Designing a nanobody against a Thermaceae ferredoxin subunit

How can a binder grip a surface that is comfortable in water? This site, on the ferredoxin subunit of nitrite reductase and ring-hydroxylating dioxygenase from Thermaceae, consists mostly of loops rich in glutamate and glycine. Covering their carboxylates and backbone groups displaces water, a cost that new interactions must repay.

Target sequence: MWTPVARLSEFREGRLVVRRPEHKRPILLLHTGEEVFALEDLCTHDDGPLHEGEVEEGAIVCPRHGARFDLRTGRGTLPAPRPVKVFPVRVEGEVVYLDL

Starting nanobody (VHH): DVQLVESGGGLVQAGGSLRLSCAASGFTFSYYPMYWGRQAPGKGREWVSGISGLGSRTAYASSVKGRFTISRDNAKNTLYLQMNNLKPEDTALYYCVKARYIDVSSLHDEDNMDYWGQGTQVTVSS

Backbone model:
Amino acid sequence: MWTPVARLSEFREGRLVVRRPEHKRPILLLHTGEEVFALEDLCTHDDGPLHEGEVEEGAIVCPRHGARFDLRTGRGTLPAPRPVKVFPVRVEGEVVYLDL
Amino acid sequence: DVQLVESGGGLVQAGGSLRLSCAASGFTFSYYPMYWGRQAPGKGREWVSGISGLGSRTAYASSVKGRFTISRDNAKNTLYLQMNNLKPEDTALYYCVKARYIDVSSLHDEDNMDYWGQGTQVTVSS
């Protein structure tokens, strides 16, 4: 179900963390320039947040041990043992929707 | 507030070298691609070079490729441009530029050049 979760004006430095009652972990929204991505704010290597990581070449880089997570698929590189969950995103005007 | 302060410009003879520096503050430096731009007398601003936030990718205008090297030191919040084999046509006001967006598919993206510093003058004499 497409649910409004944020407005574009709420992003700071291309990032916004939102909490949803449907999910245990916060959701990290990233506005990378061409589109908005959404993924669990969780590095699967150390269970810490991803939102402090740097974004490069369509991936977010965990700041602690350098695991990369693809923003479209959630697929991670070593040392991450598992992908992160990603969410479908739709932006209409100023409003960001997730398919929750 | 975003602040970009360029330095290292000056007068140099053709064939010489200069190193430009840009001190950045007011934003998380490593999150953003950075650029050098320039404006020659009587001309518009042009893209010279770009570098990704982590420094893993760089790109150059064809007119400077092989002569200029962009780099960054994220621990010091500083962007650099090493300029070698300078030519009179390199004479321009050189600007440090912050990207608008945190990731882009191309480092040659003039639409992403958002905040420009005050610039440092480079003058190359014959």

Every structure and binding effect described here is calculated, not measured. Residues are numbered sequentially along each chain, without an antibody numbering scheme. Each round mutates the parent, meaning the best design so far, and all mutations are in the binder.

1. Problem: Binder R57, in CDR2, forms a salt bridge with target E57. Binder D103, in CDR3, lies against target T32, V55 and E56 and hydrogen-bonds to the backbone of T32, E57 and G58. What does R57K+D103Q do? Solution: Predicted affinity is far lower, and the parent stays. The variant has no reliable pose, so the damage cannot be traced to either mutation.

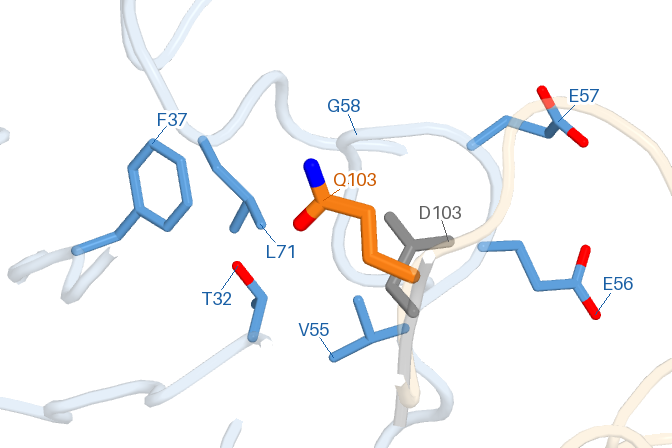
D103Q near target T32, V55, E57 and G58, with the old side chain gray, the new one orange and target residues blue. Each close-up shows one of several predicted models, with close polar atoms joined by dashes; the text counts only contacts that most of the models share.

2. Problem: Binder Y101, in CDR3, rests on target T32 and G33. What happens when Y101F removes its hydroxyl? Solution: The modelled interaction is essentially unchanged, and Y101 is kept. Phenylalanine touches the same residues, suggesting that the ring provides the contact.

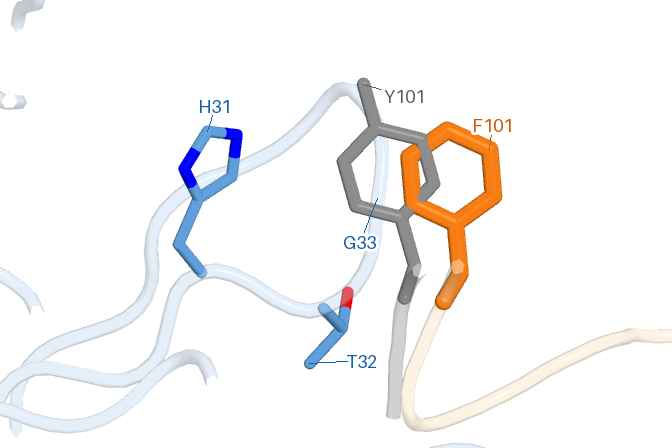
Y101F beside target H31, T32 and G33.

3. Problem: Binder Y32, in CDR1, leans on target E13. How does Y32L, exchanging a ring for a branched chain, fare? Solution: The calculation disfavors it, so Y32 remains. No dependable pose emerges, but a flat ring may cover the glutamate side chain better than leucine can.

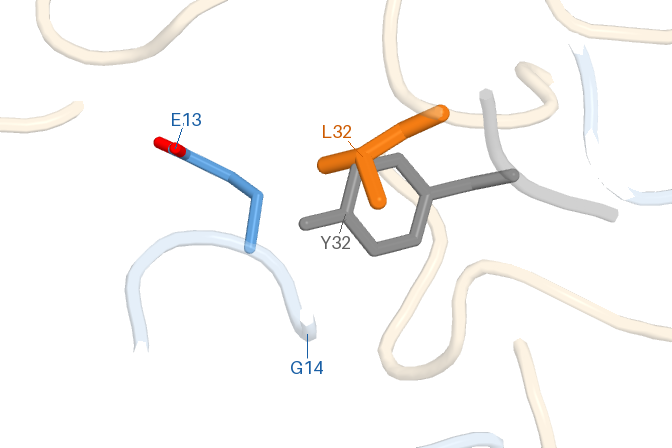
Y32L beside target E13 and G14.

4. Problem: In the binder's CDR3, I102 nestles against target G14, T32 and V55, while S105 makes no lasting contact. What follows from I102V+S105Y? Solution: The modelled interaction gets much weaker, and both mutations are dropped. The variant's placement is uncertain. Valine may leave a gap, or the bulky tyrosine may disturb the loop.

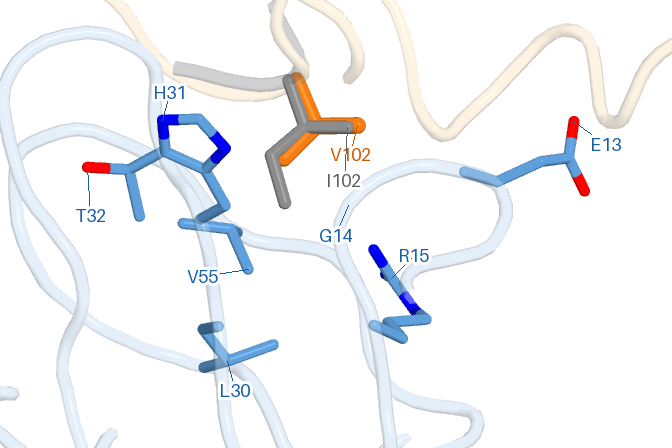
I102V laid onto the parent's pose, near target G14, T32 and V55.

5. Problem: Binder Y31, in CDR1, contacts target E13 and R15, and binder L54, in CDR2, contacts target E54, E56 and V61. What is the effect of Y31F+L54R? Solution: Predicted affinity is higher, and this variant becomes the parent. Both new side chains keep those contacts, and R54 adds a salt bridge to target E56, despite lying near the positive target R68. Charge pairing is a plausible reason, though the two mutations are not tested separately.

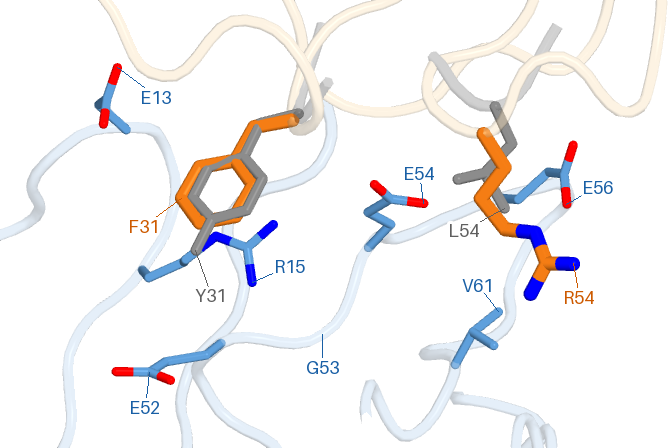
Y31F+L54R among target E13, R15, E54, E56 and V61.

6. Problem: Binder Y101 covers target T32 and G33, and binder D103 hydrogen-bonds to the target backbone at T32, E57 and G58. How does the calculation respond to Y101Q+D103Y? Solution: It strongly disfavors the pair, which is discarded. No trustworthy pose is found. Losing the ring at 101 could matter, as could forcing a large ring into the place of a small carboxylate.

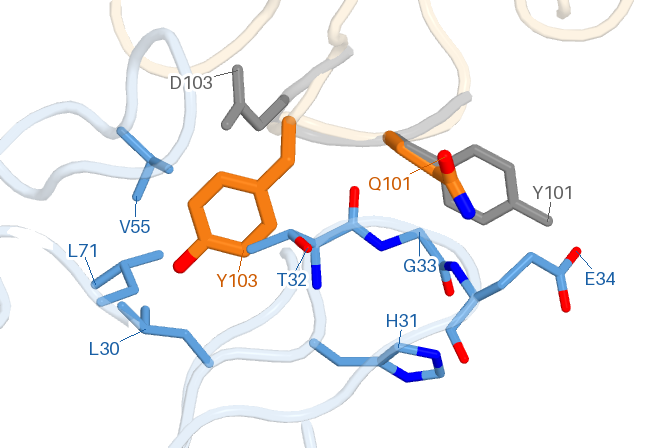
Y101Q+D103Y laid onto the parent's pose, near target T32, G33 and V55.

7. Problem: In the binder's CDR1, S30 hydrogen-bonds to target E54, and F31 lies against target E13 and R15. What comes of S30K+F31Q? Solution: Predicted affinity falls sharply, leaving the parent in place. The new contacts cannot be read reliably. Lysine would seem to suit a neighboring glutamate, so suspicion falls on the lost ring, but either mutation could be responsible.

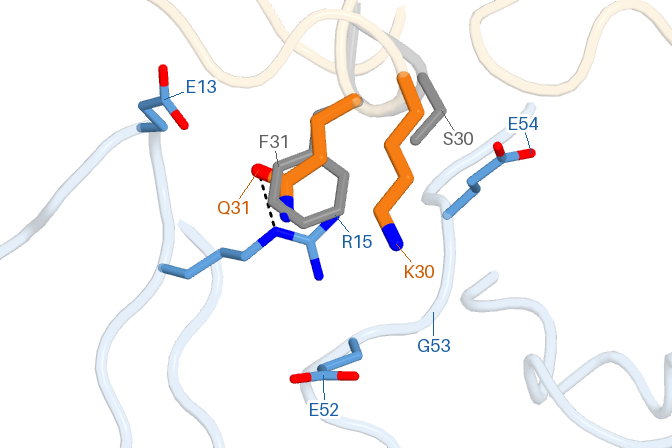
S30K+F31Q near target E13, R15, E52 and E54.

8. Problem: Binder R54 and R57 form salt bridges with target E56 and E57, respectively. Where does R54D+R57S lead? Solution: The modelled interaction is far weaker, and both arginines stay. The variant finds no settled pose. Removing two positive charges and adding a negative one probably turns attraction to this acidic loop into repulsion.

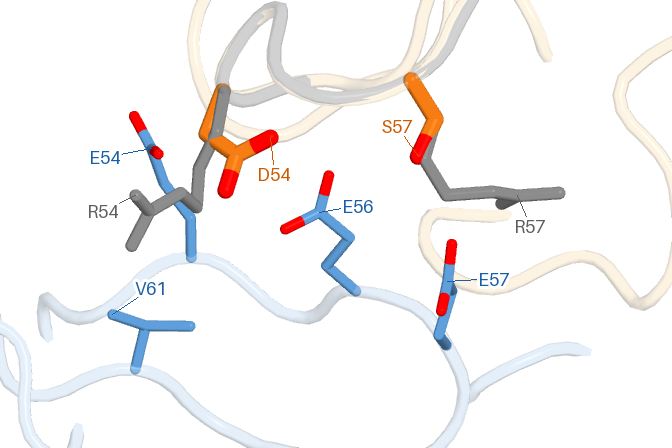
R54D+R57S laid onto the parent's pose, near target E54, E56, E57 and V61.

9. Problem: Binder F31 sits against target E13 and R15. What if F31H puts a different aromatic ring there? Solution: This single mutation is strongly disfavored by the calculation, and F31 is retained. There is no reliable pose to inspect, but the smaller, more polar imidazole seems a poor substitute for a six-membered carbon ring.

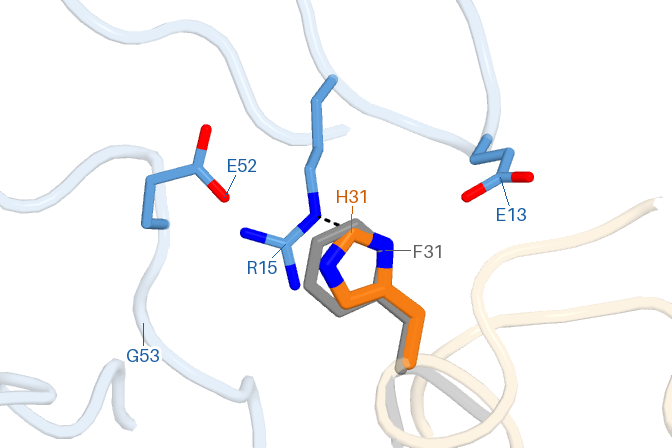
F31H near target E13, R15, E52 and G53.

10. Problem: Binder G53, in CDR2, only grazes target E54. What does adding a side chain through G53S do? Solution: The modelled interaction gets stronger, and S53 joins the parent. It hydrogen-bonds to the backbone of target V55. The backbones of binder R54, G55 and S56 also gain hydrogen bonds to target E56, although R54 loses its salt bridge there. Serine may steady the loop in a shape that cradles this glutamate.

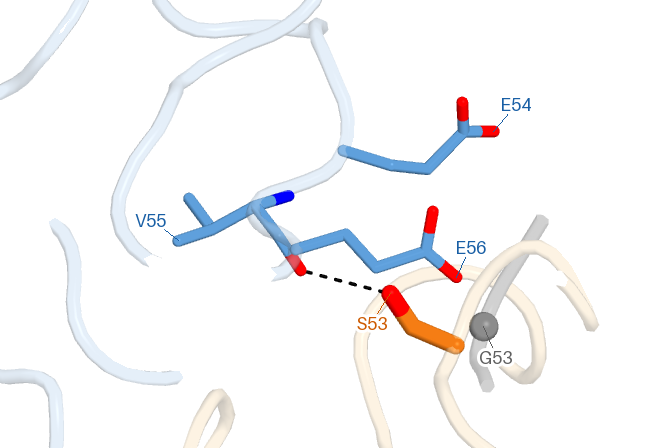
G53S beside target E54, V55 and E56.

11. Problem: Binder F31 now touches target E13, R15 and E52, while binder D103 retains its contacts with target T32 and V55 through G58. How does F31Y+D103Q compare? Solution: Predicted affinity is much lower, so neither mutation is kept. Y31 still touches target E13 and R15, but not E52. Q103 keeps the hydrogen bonds to target E57 and G58 but loses the backbone bond to T32 and the contact with E56. Binder N74 replaces S30 in bonding to target E54, and binder R54 and G55 lose their backbone bonds to target E56. The longer, neutral glutamine may unsettle the wider interface, though its effect is not isolated.

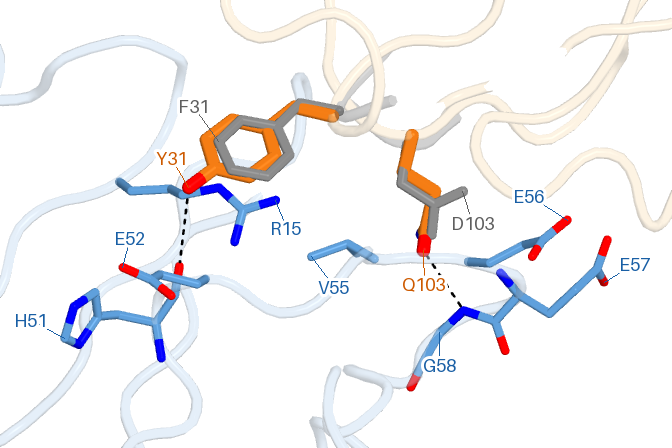
F31Y+D103Q near target R15, E52, V55, E56, E57 and G58.

12. Problem: Binder I102 meets target G14, T32 and V55. What happens with the larger hydrophobic side chain of I102F? Solution: The calculation disfavors it heavily, and isoleucine stays. The binder cannot be placed with confidence. A rigid ring may not fit the space that the branched chain occupies.

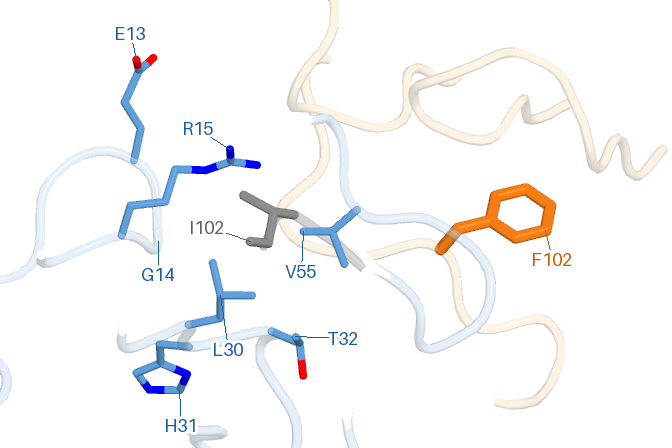
I102F laid onto the parent's pose, near target G14, L30, T32 and V55.

13. Problem: Binder S30 hydrogen-bonds to target E54, and binder S52, in CDR2, to target E56. What results from S30R+S52Y? Solution: The pair is favored by the calculation and carried forward. R30 forms salt bridges with target E52 and E54 and hydrogen-bonds to the backbone of E52. Y52 gives up the serine's hydrogen bond but lies against target E56 and E57. Added charge pairing and broader packing may both contribute.

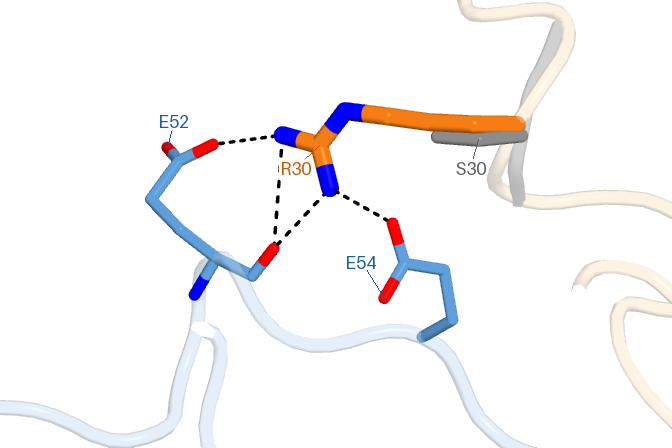
S30R beside target E52 and E54.

14. Problem: Binder S53 hydrogen-bonds to the backbone of target V55, and the backbone of binder G55 bonds to target E56. What does S53N+G55Y change? Solution: The modelled interaction weakens greatly, and the parent stands. N53 keeps the bond to target V55, but Y55 makes no lasting contact and the binder shifts. Binder R54 loses its packing and backbone bond with target E56, and binder R30 its salt bridge with target E52. The loop may need glycine's flexibility at 55, although asparagine could share the blame.

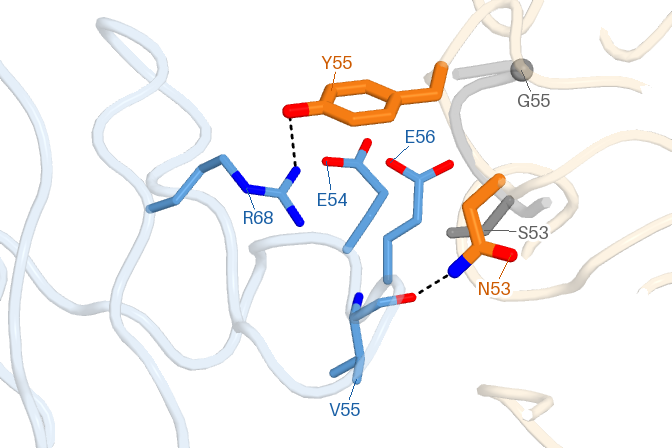
S53N+G55Y near target E54, V55, E56 and R68.

15. Problem: Binder F31 contacts target E13 and R15. Binder R54 touches target V61, bonds through its backbone to E56 and now forms a salt bridge with E54. How does F31Y+R54K fare? Solution: Predicted affinity is about the same, and the parent is retained. Both replacements preserve those contacts. K54 avoids the close approach to target R68, while binder R30 loses its salt bridge with target E52. The substitutions may each be harmless, or their effects may cancel.

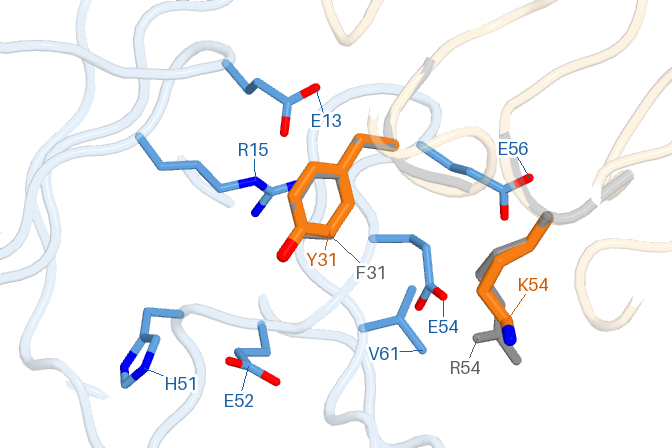
F31Y+R54K among target E13, R15, E54, E56 and V61.

16. Problem: Binder R30 pairs with target E52 and E54, and binder R54 contacts target E54, E56 and V61. What happens when R30S+R54L restores the starting residues? Solution: Predicted affinity drops steeply, and the reversal is rejected. No convincing pose remains. The arginines appear to matter jointly, probably through their salt bridges, but their separate shares are unknown.

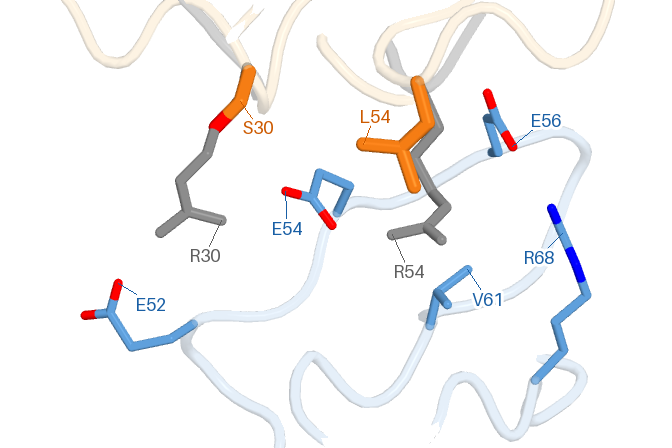
R30S+R54L laid onto the parent's pose, near target E52, E54, E56, V61 and R68.

The best design is the parent established in round 13, carrying S30R+Y31F+S52Y+G53S+L54R. Its predicted affinity is far higher than that of the starting nanobody, and its interface is modelled with confidence.

Final sequence: DVQLVESGGGLVQAGGSLRLSCAASGFTFRFYPMYWGRQAPGKGREWVSGIYSRGSRTAYASSVKGRFTISRDNAKNTLYLQMNNLKPEDTALYYCVKARYIDVSSLHDEDNMDYWGQGTQVTVSS

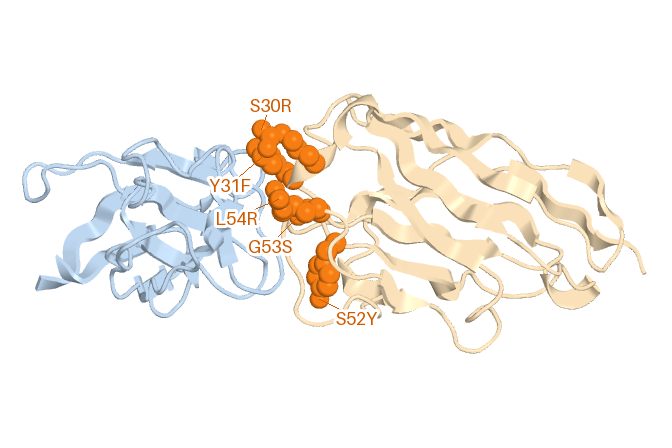
The final complex, with the target pale blue, the binder pale orange and side chains that differ from the start as orange spheres.

What does this target want from a binder? The predictions favor positive side chains facing its acidic stretch of E52, E54, E56 and E57. Binder R30, R54 and R57 supply them, and lysine appears workable at 54. In the binder's CDR2, a serine at 53 reaches the target backbone, the backbone of residues 54 to 56 holds target E56, and Y52 lies alongside.

Elsewhere on the binder, the predictions favor phenylalanine or tyrosine at 101 and probably at 31, along with tyrosine at 32, which joins T28 in contacting target E13. Isoleucine at 102 supplies compact packing, and aspartate at 103 bonds to the target backbone. Single mutations argue against histidine at 31, leucine at 32 and phenylalanine at 102. Paired mutations, whose effects are harder to assign, warn against replacing binder D103, crowding positions 53 and 55, or removing the positive charges that face the target's glutamates.